# A helical minibinder against a mycobacterial hemerythrin domain

Our target was a hemerythrin domain-containing protein from an unclassified Mycobacterium, and the sequence may represent just one domain of it. The site was a mostly helical surface, with a hydrophobic patch beside a charged stretch. The binder had 89 residues.

Target sequence: MPLLRDYIAEHERALDHGGEAVRALDRGELDVARERLAAMAAELRTHWRGEENGLFAVMRREELYAQHIEPLVAEHRELDALLDTVDVADPEDQHRVRVVVGDLFEHIAKEEDGLFPASLTTLDGEDWDAAIAGWQDAHPGRPMIDGRS

Starting binder: GLKKLIKKLKKKVKELKKLVEEPEEETEEMEEILLEINELLKEIKAEAEEEDEEESEEVEEFKKKVLSEVLKILEDYWALRRKKRKKKQ

This is the structural model for those sequences.
Amino acid sequence: MPLLRDYIAEHERALDHGGEAVRALDRGELDVARERLAAMAAELRTHWRGEENGLFAVMRREELYAQHIEPLVAEHRELDALLDTVDVADPEDQHRVRVVVGDLFEHIAKEEDGLFPASLTTLDGEDWDAAIAGWQDAHPGRPMIDGRS
Amino acid sequence: GLKKLIKKLKKKVKELKKLVEEPEEETEEMEEILLEINELLKEIKAEAEEEDEEESEEVEEFKKKVLSEVLKILEDYWALRRKKRKKKQ
Repeated sequence: MPLLRDYIAEHERALDHGGEAVRALDRGELDVARERLAAMAAELRTHWRGEENGLFAVMRREELYAQHIEPLVAEHRELDALLDTVDVADPEDQHRVRVVVGDLFEHIAKEEDGLFPASLTTLDGEDWDAAIAGWQDAHPGRPMIDGRS
Repeated sequence: GLKKLIKKLKKKVKELKKLVEEPEEETEEMEEILLEINELLKEIKAEAEEEDEEESEEVEEFKKKVLSEVLKILEDYWALRRKKRKKKQ
């Protein structure tokens, strides 16, 4: 399904960066870990804007889905704040990075195994157009995977 | 008519529930069932609107119940997959 493939690809890239950061920490390569975490944070922030202004904005018009979307947005804010405060030179923050990557994986699974499939029962063509426009606003100039830009 | 469409919809929801209990090669089949549920709900709404306003309101409540049931099925699916992922770790 268009748009959902783009969100999933964004998830995969973010998790790849997170995994690379954790592996760099395991090797004691703090500069590499810092660089990978910065890449993960940059990907996630654009991705979350695309979700919150796109699919989430459309689906939350229904109260049933709003109740499930609000916790996901709260998790976006929590992860964002944590990524903003991490110092990879601090051993305690190195532990926090490992926890954050695990939390991100669980967060993504809630979206990909729950909310994204649920969207297929609810959105019609106009709803998808609105969600895509919200994604495009967050990713100016980036073509969609299926060429819908 | 409407009774036949509702029967088809209930059958599709049952198919979804059975499919998520066997989660290995089900992503594309699951997406097809979910899209069919969407189409059936639209057909049911259109059929009810042709008849009268009271029936249309009853169909809207029925639609909310169906979507809530589907969401619960998906939450059980997610929980089952989460449990399997943790065992592999």

Nothing here was measured at the bench: the structures and the effects on binding were all predicted by computer.

At the outset, the binder's helix 2 lay against target P117, L120 and T121. Its helix 3 ran from target L64, Y65 and H68, past P117 and A118, to the charged E106, K110 and D113. A script chose the swaps, and each mutant was compared with the parent, the best design up to that point. Swapped residues always belong to the binder.

## The two contact helices

We began with L34→E, E75→Q and W78→Y together, and the modelled interaction became much weaker. In the parent, L34 on helix 2 rested on target P117, L120 and T121. On helix 3, E75 hydrogen-bonded to target H68, and W78 covered target A109, K110 and D113. The mutant had no reliable placement on the target. Burying glutamate in a hydrophobic patch was a plausible cause, though the three swaps could not be separated.

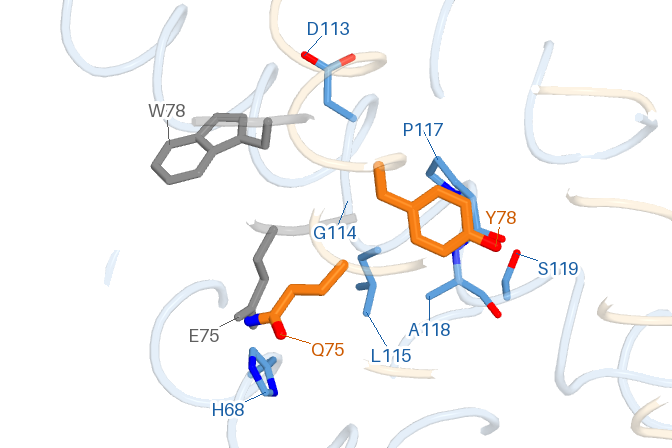
W78→Y and E75→Q, overlaid on the parent's pose near target H68, D113 and P117, with old side chains gray, new ones orange and target residues blue. The close-ups each come from a single predicted structure, whose polar contacts are dashed; the text follows the consensus of the predictions, so the two can differ.

L67→Q, on helix 3, left the modelled interaction essentially unchanged. The leucine had only grazed target L64, Y65, T121 and T122. Glutamine leaned on Y65 and hydrogen-bonded to T122, while binder L35 lost touch with target M1. This spot apparently tolerated a polar group, but the new bond brought no net gain, and we kept the parent.

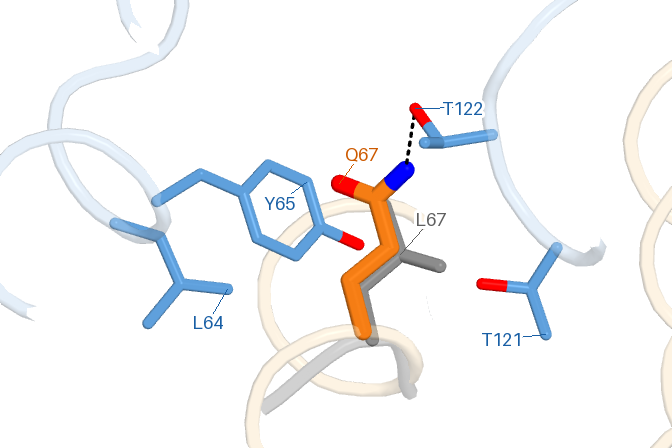
L67→Q among target L64, Y65, T121 and T122.

With L34→F alone, the modelled interaction weakened sharply, and no trustworthy pose remained. Phenylalanine is hydrophobic too, so greasiness was evidently not enough. Its broad, rigid ring probably did not fit the space that leucine filled between target P117, L120 and T121.

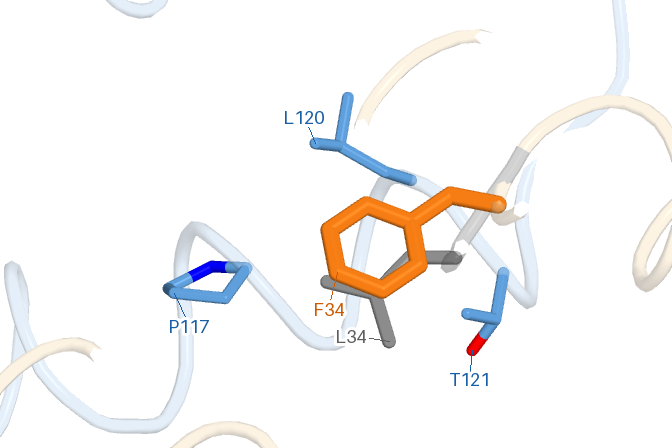
L34→F beside target P117, L120 and T121.

The next mutant combined E31→Q, L74→M and R82→M, and the modelled interaction held about steady. On helix 2, Q31 lay against target L120 just as glutamate had. On helix 3, M74 kept target P117 and traded A118 for G114, while M82 gave up the salt bridge to target E106 but touched both E106 and A109. Binder M30, L35 and W78 each shed some packing. Gains and losses may have cancelled, and the parent stayed.

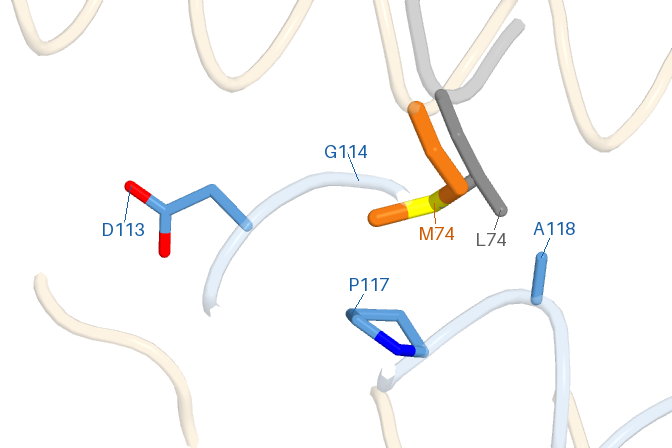
L74→M near target D113, G114, P117 and A118.

Pairing K42→N with E75→Q made the modelled interaction stronger. K42, on helix 2, had only brushed target D124, and E75 had hydrogen-bonded to target H68. Neither replacement held a steady contact, and binder L35 lost target M1. The contacts did not explain the gain, and neither swap could claim it alone. This mutant became the parent.

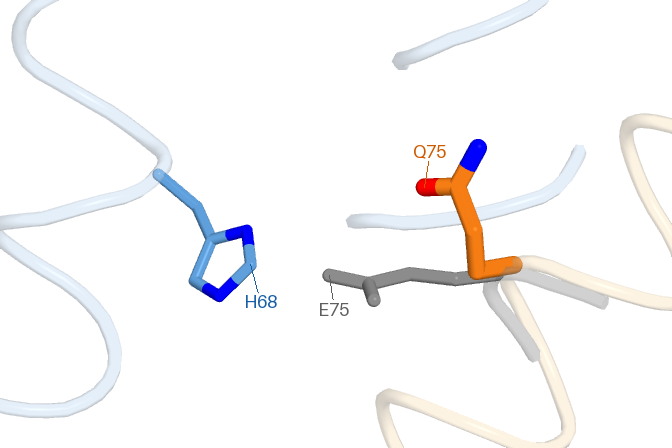
E75→Q beside target H68.

## Around the target's hydrophobic patch

On that new parent, L35→Q with L71→R gave a far weaker modelled interaction. L35, on helix 2, had sat against target L120, and L71, on helix 3, against target L64 and Y65. The mutant could not be placed with confidence. Both swaps put polar groups where leucine had met nonpolar surface, so either could have been responsible.

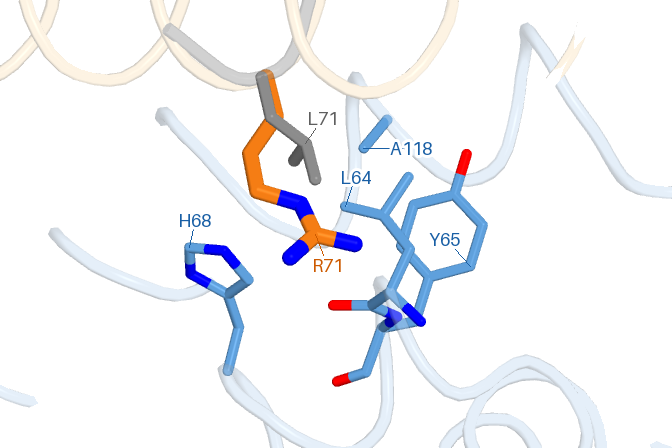
L71→R, overlaid on the parent's pose near target L64, Y65, H68 and A118.

L41→P with S68→N also weakened the modelled interaction greatly, and left the pose uncertain. Both parent residues were marginal contacts, L41 with target T121 and S68 with target L64. Proline, however, cannot donate the backbone hydrogen bond a helix needs, so it may have distorted helix 2. The asparagine's share was unknown.

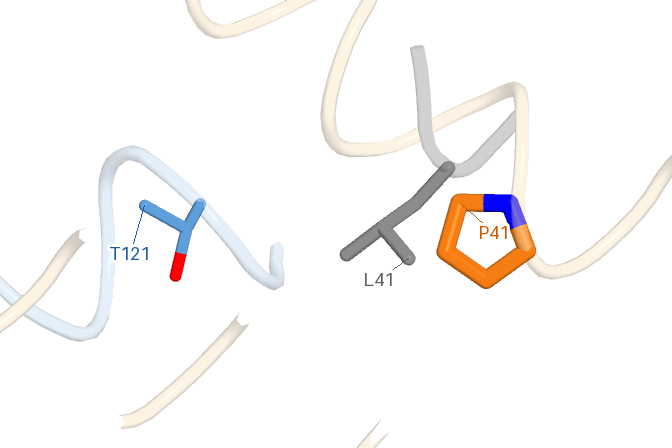
L41→P near target T121.

Then came L34→A by itself, and the modelled interaction fell steeply. Where leucine had reached target P117, L120 and T121, alanine just skimmed L120, and the binder settled in a different pose. Alanine suits helices well, so the likely problem was the missing bulk. With phenylalanine also disfavored, this position seemed to need a particular size and shape.

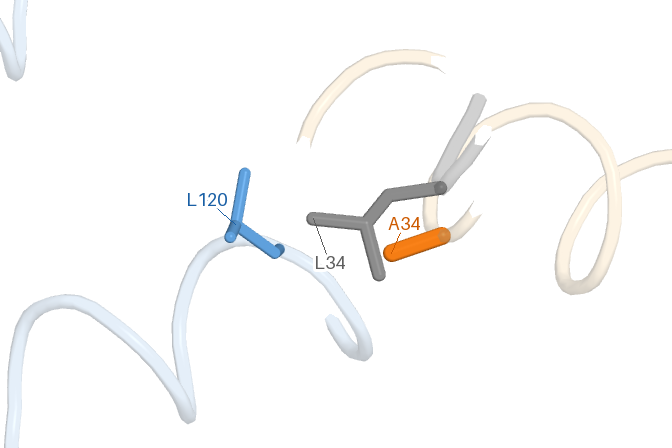
L34→A near target L120, with the two binders superimposed.

For L35→Y with L71→E, the modelled interaction was again much weaker, with no dependable pose. Tyrosine brought a large ring to the position facing target L120, and glutamate brought a charge to the one facing target L64 and Y65. Either sign of charge at position 71 had now accompanied a large loss. That suggested a nonpolar preference, although position 35 had changed both times.

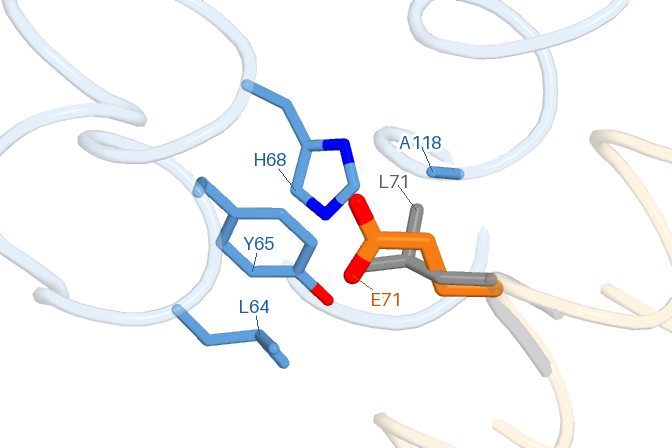
L71→E, overlaid on the parent's pose near target L64, Y65, H68 and A118.

Combining L34→E, L67→I and L74→M made the modelled interaction far weaker. In the parent, L67 touched target T121, and L74 lay on target P117 and A118; the mutant yielded no convincing arrangement. The helix 3 swaps were conservative, and M74 had appeared in a neutral mutant. Suspicion therefore fell mainly on the charge at position 34.

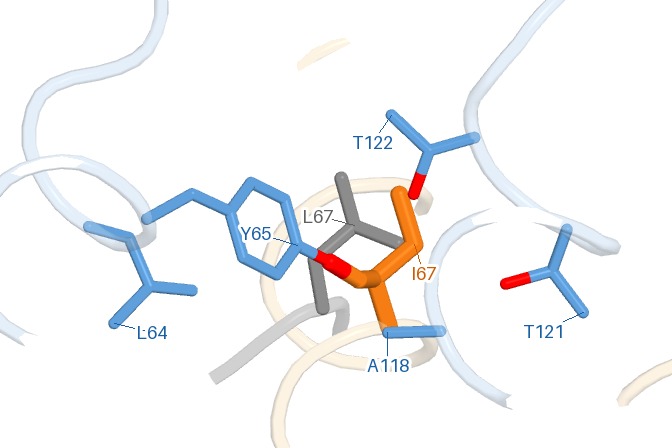
L67→I among target L64, Y65, A118, T121 and T122.

## The rim near target M1 and T121

A mutant carrying E31→D, L41→F and L67→A showed a much weaker modelled interaction. The binder shifted to another pose. E31 had rested on target L120, whereas the shorter D31 lay against target M1 and hydrogen-bonded to its backbone. F41 and A67 both touched target T121. These contacts apparently could not make up for the original arrangement, but no single swap could be blamed.

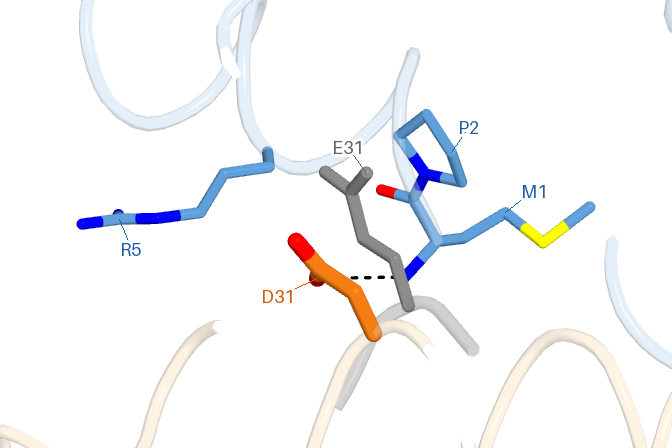
E31→D near target M1, P2 and R5, with the two binders superimposed.

I37→V, L41→F and K64→R together weakened the modelled interaction by a wide margin. Locally, little changed: V37 on helix 2 still met target T121, F41 only grazed it, and R64 on helix 3 gained a faint touch on target E62. Elsewhere, binder M30 lost target P117, L67 lost T121, and Y77 lost D113. The swaps may have disturbed how both helices sat. F41 had now featured in two large losses, though never alone.

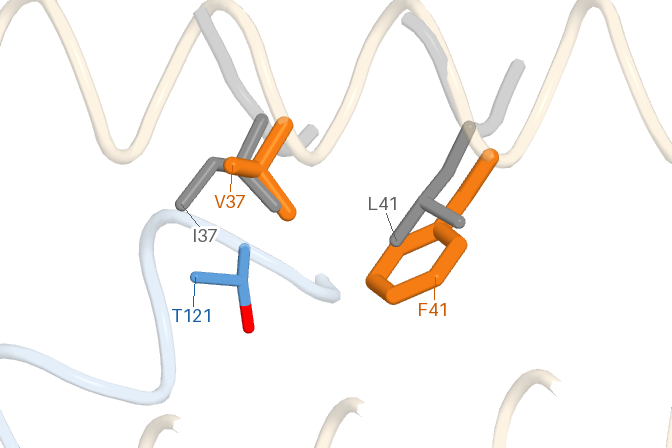
I37→V and L41→F beside target T121.

## From target H68 to the acidic stretch

With the single swap L71→M, the modelled interaction grew stronger. The parent's leucine touched target L64 and Y65; methionine kept both and also reached H68. Its longer, unbranched side chain probably followed this surface more closely while staying nonpolar. M71 was carried forward in the new parent.

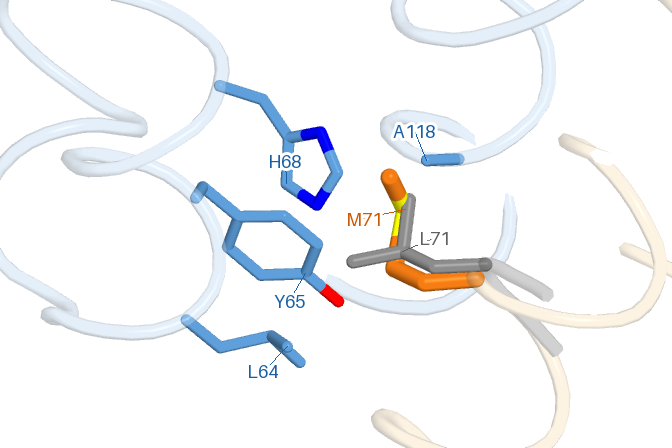
L71→M against target L64, Y65, H68 and A118.

Adding E24→D, T27→R and W78→Y strengthened the modelled interaction further. Position 24, in a loop, made no lasting target contact before or after. T27, on helix 2, had made none either, but arginine formed a salt bridge with target D113 and a hydrogen bond to the backbone of target E112. Y78 preserved the tryptophan's packing on target A109, K110 and D113, and added a hydrogen bond to E106.

A long cationic side chain and a ring tipped with a hydroxyl both suited this acidic stretch, although their contributions were not separated. All three swaps passed into the parent. With Q75 and Y78 both present here, L34→E looked still more likely to have caused the first mutant's loss.

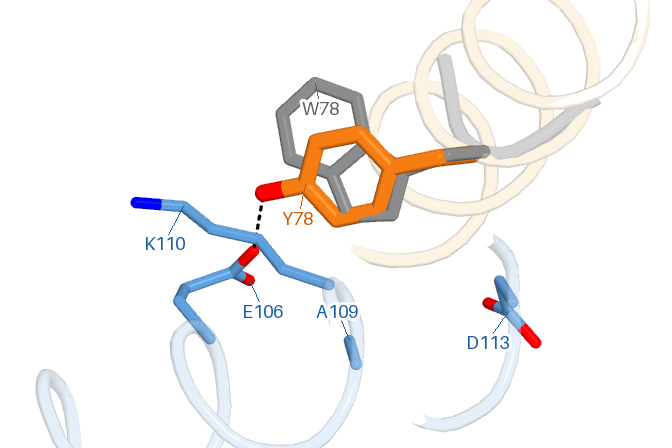
W78→Y beside target E106, A109, K110 and D113.

## Where both helices meet target T121

L34→A, tried on this parent, once more left the modelled interaction far weaker. Alanine lost target P117 and T121 and scarcely reached L120, and the pose changed. The contacts added elsewhere evidently could not replace the leucine.

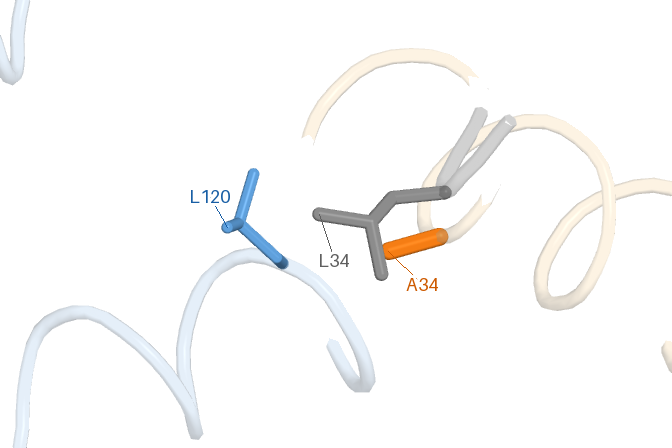
L34→A beside target L120, with the two binders superimposed.

After L67→F, the modelled interaction was weaker. Leucine had touched target T121, while the ring spread across target M59, L64, Y65, H68, A118 and T122. Binder K64, V70 and L74 gained packing too. However, binder M71 lost L64 and Y65, and binder Q75 lost H68, which it touched in this parent. The ring seemed to crowd out neighbors that had fitted better, and we kept leucine.

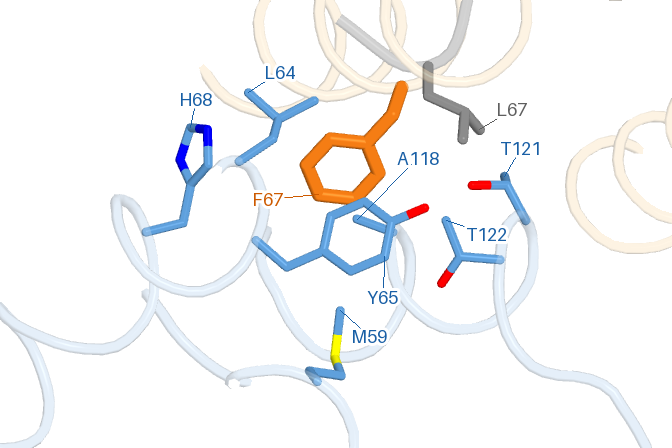
L67→F among target M59, L64, Y65, H68, A118, T121 and T122.

L34→A together with K63→R weakened the modelled interaction, though by less than L34→A alone. A34 rested on target L120 but missed P117 and T121. On helix 3, K63 had lacked any steady contact, whereas R63 hydrogen-bonded to target T122, and binder N38 also came against T122. The arginine may have steadied the binder and offset part of the loss, but the parent stood.

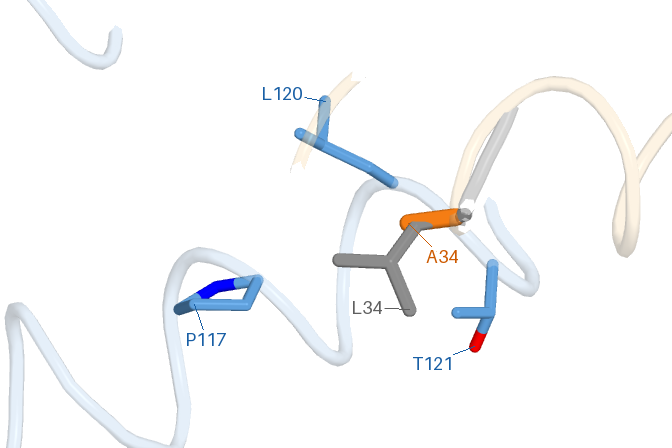
L34→A near target P117, L120 and T121.

## The whole interface

The best design overall carried E24→D, T27→R, K42→N, L71→M, E75→Q and W78→Y. Its modelled interaction was much stronger than the starting binder's, and its interface was predicted with confidence.

Final binder: GLKKLIKKLKKKVKELKKLVEEPDEEREEMEEILLEINELLNEIKAEAEEEDEEESEEVEEFKKKVLSEVMKILQDYYALRRKKRKKKQ

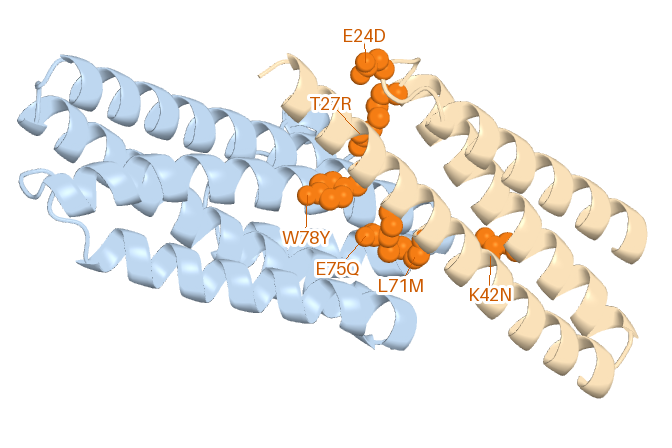
The final complex, with the target pale blue, the binder pale orange and the side chains that differ from the start as orange spheres.

So what did this target want? Above all, the predictions favored leucine at binder position 34, against target P117, L120 and T121. Around it, binder M30, E31, L35, L67 and L74 supplied packing, and N38 hydrogen-bonded to the backbone of target L120 and L123, though N38 was never varied. At position 71, they favored a flexible nonpolar methionine across target L64, Y65 and H68.

Along the acidic stretch, the favored design offered arginines and aromatic rings. Binder R27 and R81 paired with target D113, where Y77 also packed. R82 and R85 paired with target E106, and Y78 combined packing with a hydrogen bond to E106. The R82 salt bridge appeared dispensable in the one combination that removed it.

The predictions argued against shrinking or enlarging L34, and against a bulky ring at position 67. Less certainly, because those swaps came in groups, they disfavored charge at 34 or 71, glutamine or tyrosine at 35, and proline or phenylalanine at 41. They favored new contacts that left the existing hydrophobic packing in place.